Researcher: A proline, the first of a back-to-back pair in a loop, marks this site on a TonB family protein from Spirosoma. The binder is a nanobody.

The target sequence is MKTLILSLVAVALSMGQIHAQTLNDDHTFGEVVSKSIRYPELAHQQQKVSEAYVNFKVDAQGKITNMVILNASHVDKSFQQEINRVWQQLPPQSQKYQGDYVLPLSFVLDAKDKIKRAESDASILRQKSGQYTLLKEMVITGYL

The starting nanobody is EVQLVESGGGLVQAGGSLRLSCVASGITFGNGTNAWYRQPPGNERDWVATINGDQPIYADSVKGRFTVSRDNAKNTLYLQMNSLEPEDTATYYCWDNKEQIWGQGTLVTVSS

The two are predicted to dock like this:
């Protein structure tokens, strides 16, 4: 009985994941962001890296609104400006994605590198837990 | 009145080409952000290509086969579609970021 219950839950989660495809995997969001966002030239030359927590809403018409970088004090202004530029130009999303989101967006110089997360940043994500859908991290590599 | 009007759709054989046009009235495209979407029969509208200023980006499914461009003298957005496949069958829509509006769509049918 418990094994069958676990199997049914796994199937339900898998079916739910397929049906409610995450915003990151949708071509209209994930592909557009990854192809629009650039490593800022000045930050690249100065070998700067950053992880930004981009909070935004998809409204009932599919419009992306209310973009805020939750850890802005720890994100160099060049990265903030690039994130702003891209978010202002994002096309309408499917209305099925209506909701609130946080996207961890990392700018790294080597695809294997991970940015060490500051405890204050981790705390921000914990405090807002349950108020948003946390998207899979998107990594933008500048390459040295 | 602000309008986007697509044209150039039709029936074409696989491997063929079509050029779609989107003429704007009541607004000027300028160096703004415009996009093409498509809606296959029975499916949701899906992103195809965007042009921001003079910088195009493409969905992977159309990269190398489709070209988006804009002629500001004619206030017209174009989608050149080459090497068409049956999977490209859809109603194609023009979108303008500034006004957040869609055109009425133009049907492209690619037969095998």
């Amino acid at each position: 009985m418990k094994t069958l219950i676990l199997s049914l839950v796994a199937v339900a989660l898998s079916m739910g994941q397929i049906h409610a495809q995450t915003l990151n995997d949708d071509h209209t969001f994930g592909e557009v962001v990854s192809k629009s966002i650039r490593y800022p030239e000045l930050a690249h030359q100065q070998q700067k890296v950053s992880e930004a927590y981009v909070n935004f809403k998809v409204d009932a018409q599919g419009k992306i609104t209310n973009m805020v970088i939750l850890n802005a004090s720890h994100v160099d202004k060049s990265f903030q400006q690039e994130i702003n530029r891209v978010w202002q130009q994002l096309p309408p999303q499917s209305q099925k994605y209506q909701g609130d989101y946080v996207l961890p967006l990392s700018f790294v110089l080597d695809a294997k590198d991970k940015i060490k997360r500051a405890e204050s940043d981790a705390s921000i994500l914990r405090q807002k837990s349950g108020q948003y859908t946390l998207l899979k991290e998107m990594v933008i590599t500048g390459y040295l | 009145e602000v309008q986007l009007v697509e044209s150039g759709g039709g029936l074409v054989q696989a491997g063929g080409s079509l050029r779609l046009s989107c003429v704007a009235s009541g607004i000027t495209f300028g160096n703004g952000t415009n996009a093409w979407y498509r809606q296959p029969p029975g499916n949701e509208r899906d992103w195809v290509a965007t042009i921001n200023g003079d910088q195009p980006i493409y969905a992977d499914s159309v990269k190398g086969r489709f070209t988006v461009s804009r002629d500001n003298a004619k206030n017209t957005l174009y989608l050149q579609m080459n090497s068409l496949e049956p999977e490209d069958t859809a109603t194609y829509y023009c979108w303008d970021n500034k006004e957040q509006i869609w055109g009425q769509g133009t049907l492209v049918t690619v037969s095998s």

How do they meet?

Modeller: Every structure and outcome here is a computed prediction, plausible but not checked by experiment. The binder's Trp95, Tyr37 and Trp102 gather around the target's Pro91 and Pro92. Its Trp47, Ile57, Tyr58 and Asp60 meet a target helix carrying Glu31, Val32 and Lys35.

Researcher: The first step is Trp95Phe, in the binder's CDR3 loop. How does it fare?

Modeller: It is predicted to bind worse than the start. Tryptophan lies against the target's Pro91 and Pro92, whereas the phenylalanine variant cannot be placed reliably. Proline rings pack well on aromatic faces, and the smaller ring probably covers the pair less fully. Trp95 stays.

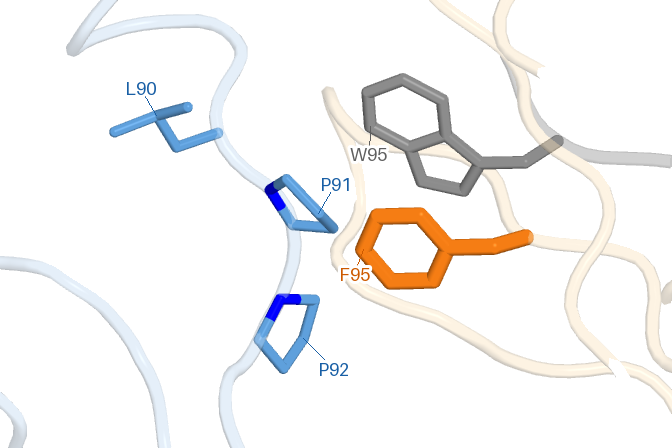
Trp95Phe is shown with the old side chain in gray, the new one in orange and the target's Leu90, Pro91 and Pro92 in blue. The close-ups each come from a single predicted structure, whose polar contacts are dashed; only those that persist from model to model count as bonds in the text.

Researcher: What about Tyr58Asp with Ala59Val, in CDR2?

Modeller: The pair underperforms in silico and is dropped. Tyr58 makes a backbone hydrogen bond to the target's Lys35, and Ala59 grazes the target's Glu31 and Lys35. The variant has no dependable pose, and the effects of the two substitutions cannot be separated.

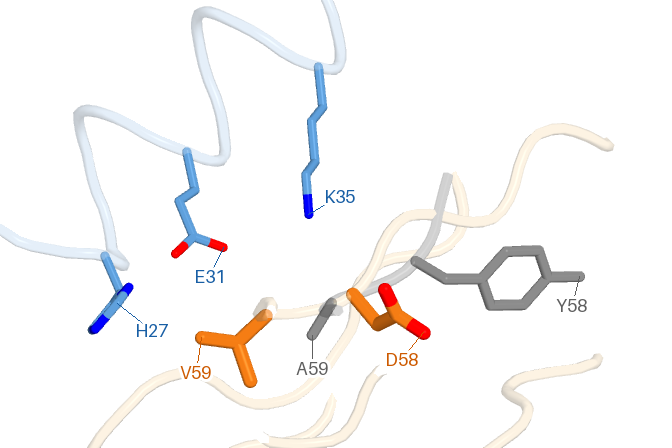
Tyr58Asp and Ala59Val appear with the target's His27, Glu31 and Lys35.

Researcher: And Tyr58Phe with Ala59Gln?

Modeller: Predicted affinity increases, so both enter the working design. Phe58 keeps the bond to the target's Lys35, which uses the binder's backbone and needs no hydroxyl. The longer Gln59 reaches the target's His27. That contact may contribute, though neither substitution is tested alone.

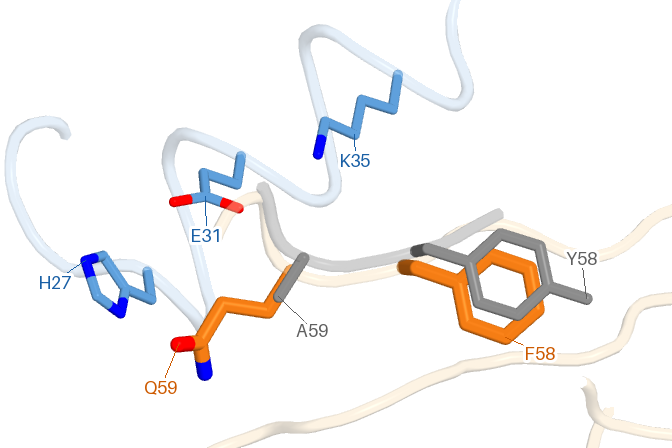
Tyr58Phe and Ala59Gln appear with the target's His27, Glu31 and Lys35.

Researcher: The next step combines Asn52Gln in CDR2 with Asn97Trp in CDR3. What happens?

Modeller: Predicted affinity decreases sharply, and both asparagines stay. Asn52 rests against the target's Gln89 and hydrogen-bonds to it, while Asn97 bonds to the backbone of the target's Gln88. No convincing arrangement emerges for the variant. Both replacements are larger and might crowd this end of the helix, but either could be responsible.

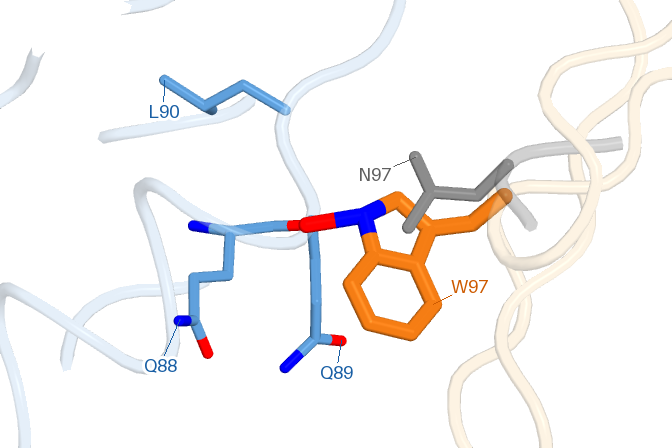
Asn97Trp is drawn with the target's Gln88, Gln89 and Leu90.

Researcher: How does Ile57Leu, in CDR2, compare?

Modeller: It is predicted to bind far worse, so Ile57 stays. Isoleucine sits against the target's Val32 and Lys35, while leucine leaves the binder's placement uncertain. The two are equal in size and similarly hydrophobic, which suggests that shape matters: isoleucine branches closer to the backbone and may fit this helix surface more snugly.

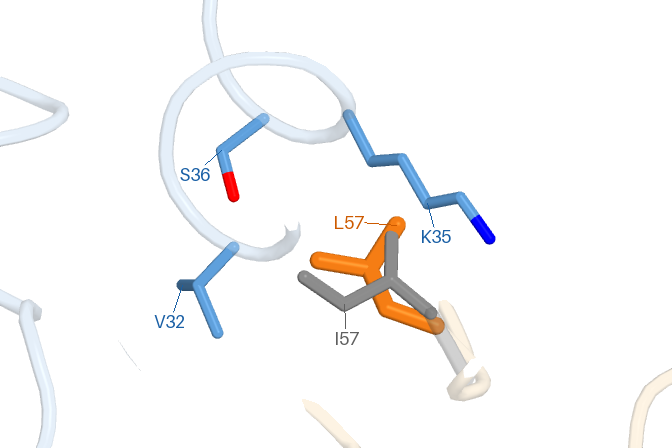
Ile57Leu is shown beside the target's Val32, Lys35 and Ser36.

Researcher: What does Thr33Phe do in CDR1?

Modeller: It outperforms the working design in silico and is carried forward. Threonine only brushes the target's Gln89, whereas phenylalanine lies against Gln89, Leu90 and Pro91, plausibly filling unused space. The binder's Tyr37, Trp47 and Thr50 also gain contacts with the target's Pro92, His27 and Pro91, respectively. In exchange, Ile57 leaves the target's Val32, and Asn97 loses its bond to the target's Gln88.

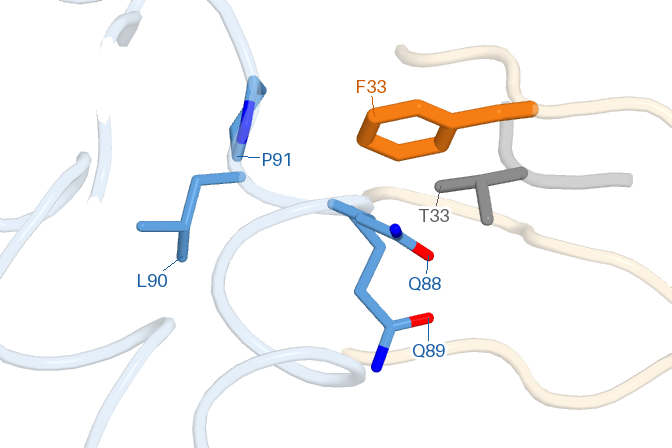
Thr33Phe appears with the target's Gln88, Gln89, Leu90 and Pro91.

Researcher: And Trp95Ile, back in CDR3?

Modeller: That substitution is predicted to be very harmful and is discarded. Tryptophan's packing against the target's Pro91 and Pro92 gives way to a complex with no trustworthy pose. Taken with Trp95Phe, this suggests that hydrophobicity alone is insufficient and that the prolines favor a broad, flat ring system.

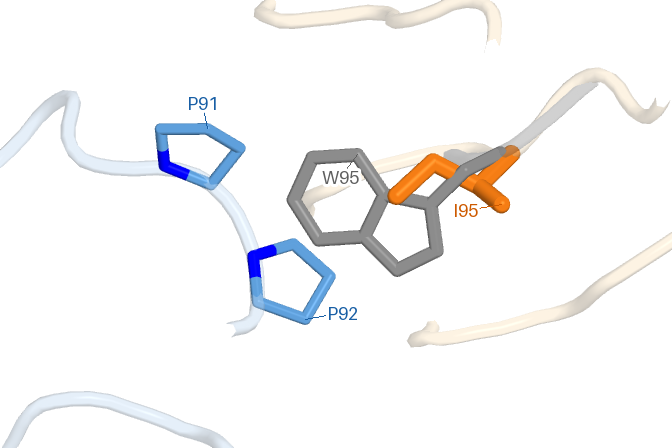
Trp95Ile is laid onto the earlier design's pose, beside the target's Pro91 and Pro92.

Researcher: What comes of Gln100Ala, in the same loop?

Modeller: Predicted affinity decreases, so Gln100 remains. Glutamine leans on the target's Lys63, in a strand, while alanine makes no lasting contact. A methyl group is probably too short to span the gap.

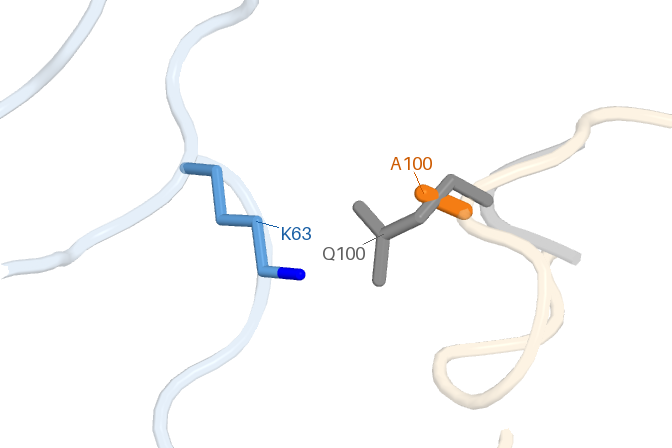
Gln100Ala is drawn with the target's Lys63.

Researcher: How about Asn97Gly?

Modeller: It is predicted to be helpful and joins the working design. Asn97 has no stable contact by this stage, and glycine only skims the target's Gln88 and Gln89. The pose shifts, however. The binder's Phe33 gains the target's Ser36 and Val86, plus a backbone hydrogen bond to Gln89. Phe33 and Thr50 lose the target's Pro91, and Trp47 loses the target's Val32. Less bulk at position 97 may let the binder settle differently.

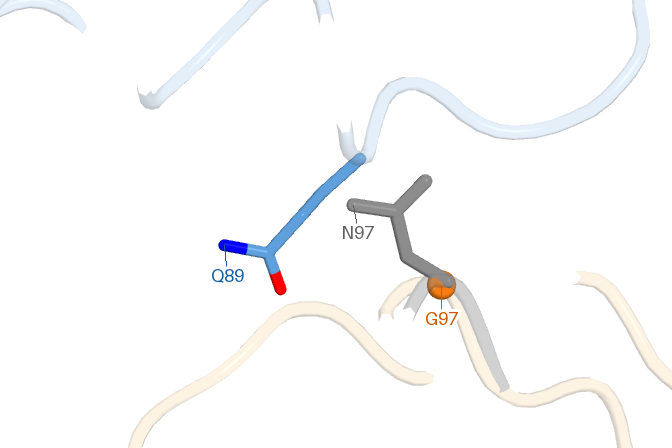
Asn97Gly is shown near the target's Gln89, with the old binder laid onto the new pose.

Researcher: What is the effect of Gly32Ser, in CDR1?

Modeller: Predicted affinity is essentially unchanged. Either residue makes only glancing contact with the target's Gln89, so the added hydroxyl seems to find little to do. The working design keeps Gly32.

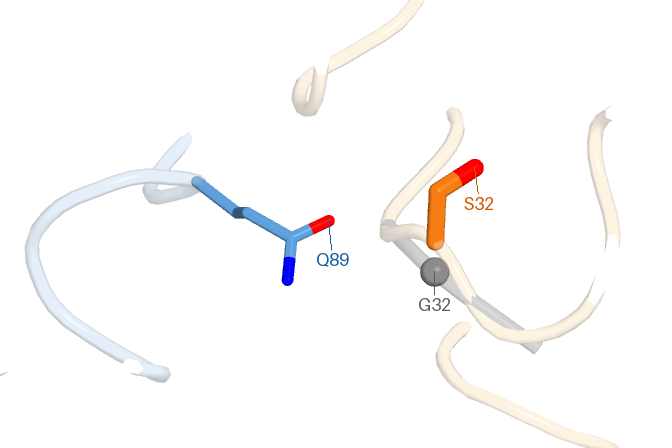
Gly32Ser appears beside the target's Gln89.

Researcher: And Asn52Gly, in CDR2?

Modeller: It is predicted to be harmless, but brings no gain and is not adopted. In the current pose, Asn52 hydrogen-bonds to the target's Ser36, and glycine has no persistent contact. That bond appears to be worth little, perhaps because water can satisfy the same groups.

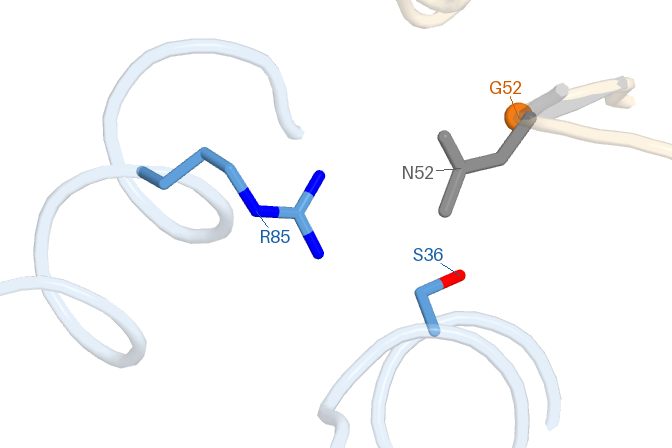
Asn52Gly is drawn with the target's Ser36 and Arg85.

Researcher: What about Asn52Phe?

Modeller: This variant is predicted to bind better and becomes the working design. The hydrogen bond to the target's Ser36 is replaced by packing across its Val32, Lys35 and Ser36. An aromatic ring suits both valine and the hydrocarbon stem of lysine. Since removing asparagine alone changes little, the gain probably comes from the ring itself.

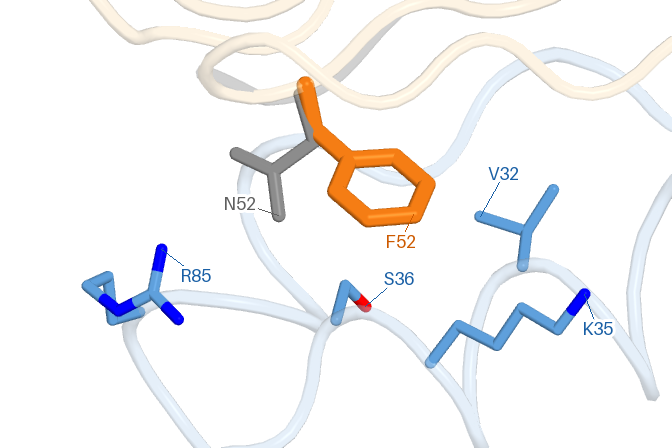
Asn52Phe appears with the target's Val32, Lys35, Ser36 and Arg85.

Researcher: Returning to CDR1, how does Phe33Val fare?

Modeller: It underperforms in silico by a wide margin, so Phe33 stays. Phenylalanine spans the target's Val32 and Ser36 on one helix and Val86 and Gln89 on another. Of these, valine keeps only Gln89, backbone bond included, though it also touches the target's Pro91. Elsewhere, Phe52 loses the target's Val32 and Gln100 loses the target's Lys63. Valine seems too short to bridge the helices.

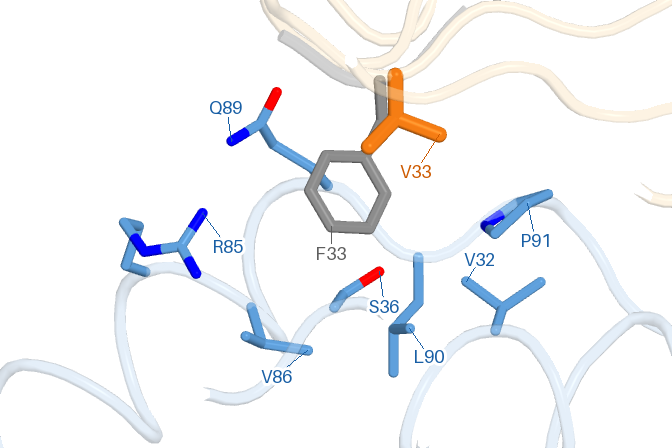
Phe33Val is shown among the target's Val32, Ser36, Val86, Gln89 and Pro91.

Researcher: And Phe33Tyr?

Modeller: It is predicted to be harmful, though less so than valine, and is set aside. Tyrosine keeps most of phenylalanine's contacts and adds a hydrogen bond to the target's Ser36. Yet it loses the target's Val86, and Gln100 again parts from the target's Lys63. Accommodating the hydroxyl may draw the ring out of its hydrophobic seat.

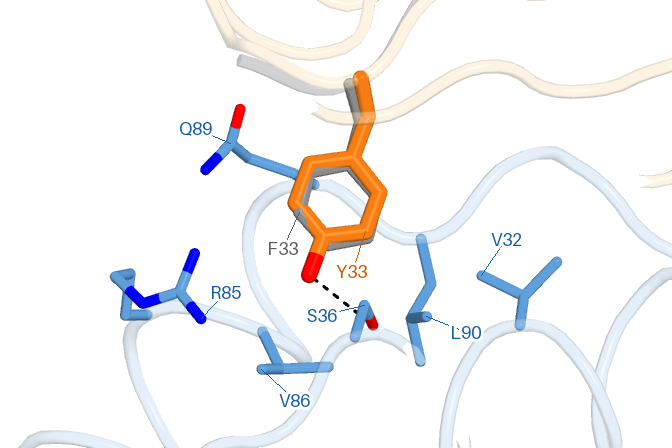
Phe33Tyr is shown among the target's Val32, Ser36, Val86 and Gln89.

Researcher: What does Gly97Ser do in CDR3?

Modeller: It performs about equally in silico, and Gly97 is retained. Serine rests against the target's Gln89, which glycine hardly reaches, without evident benefit. The position seems to accept a small residue without requiring glycine's special flexibility.

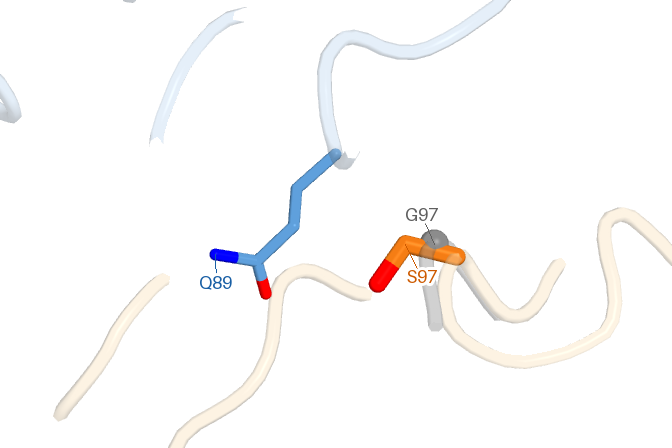
Gly97Ser is drawn beside the target's Gln89.

Researcher: How does Ile57Arg, in CDR2, turn out?

Modeller: Predicted affinity decreases steeply, so Ile57 is kept. Isoleucine now lies against the target's Glu31, Val32 and Lys35, and the arginine variant finds no reliable placement. Arginine could in principle pair with that glutamate, but it also brings positive charge toward the lysine. Since uncharged leucine fares poorly too, loss of isoleucine's shape is the simpler inference.

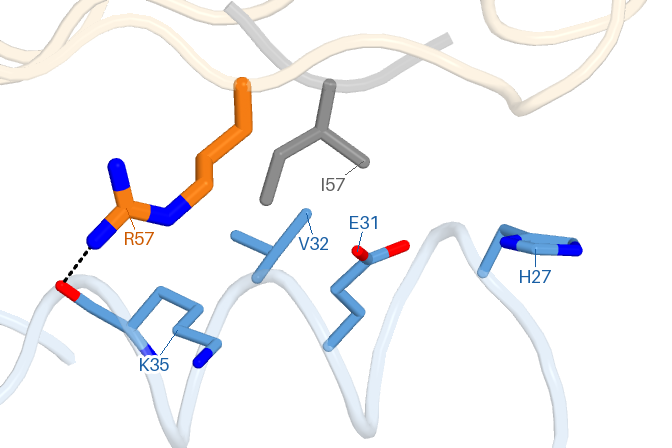
Ile57Arg appears with the target's His27, Glu31, Val32 and Lys35.

Researcher: Which design is best overall?

Modeller: The one carrying Thr33Phe, Asn52Phe, Tyr58Phe, Ala59Gln and Asn97Gly. It is predicted to bind far better than the start, and its interface is modelled with confidence.

Its sequence is EVQLVESGGGLVQAGGSLRLSCVASGITFGNGFNAWYRQPPGNERDWVATIFGDQPIFQDSVKGRFTVSRDNAKNTLYLQMNSLEPEDTATYYCWDGKEQIWGQGTLVTVSS

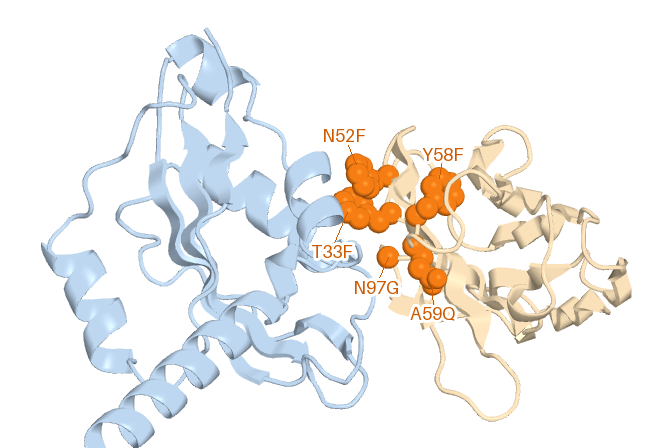
The whole final complex shows the target in pale blue and the binder in pale orange, with side chains that differ from the start as orange spheres.

Researcher: What does this target want from a binder?

Modeller: The predictions favor closely fitted hydrophobic packing at four binder positions. Position 95 suits a broad tryptophan over the target's Leu90, Pro91 and Pro92. Position 33 suits a phenylalanine bridging the target's Val32 and Val86. A second phenylalanine at 52 and an isoleucine at 57 cover the helix around the target's Val32 and Lys35.

Around these, the predictions favor a small residue at 97 and a glutamine at 100, which reaches the target's Lys63 and bonds to the backbone of its Gln88. The binder's Phe58 and Gln59 are supported only as a pair. In the framework, Tyr37 and Trp102 meet the proline loop and Trp47 and Asp60 meet the target's His27, though no step tests them.

The predictions argue against shrinking the side chains at 33, 95 or 100, adding a hydroxyl to the ring at 33, or replacing Ile57, even with leucine. Around the target's Ser36, they favor a well-seated nonpolar ring over a side-chain hydrogen bond.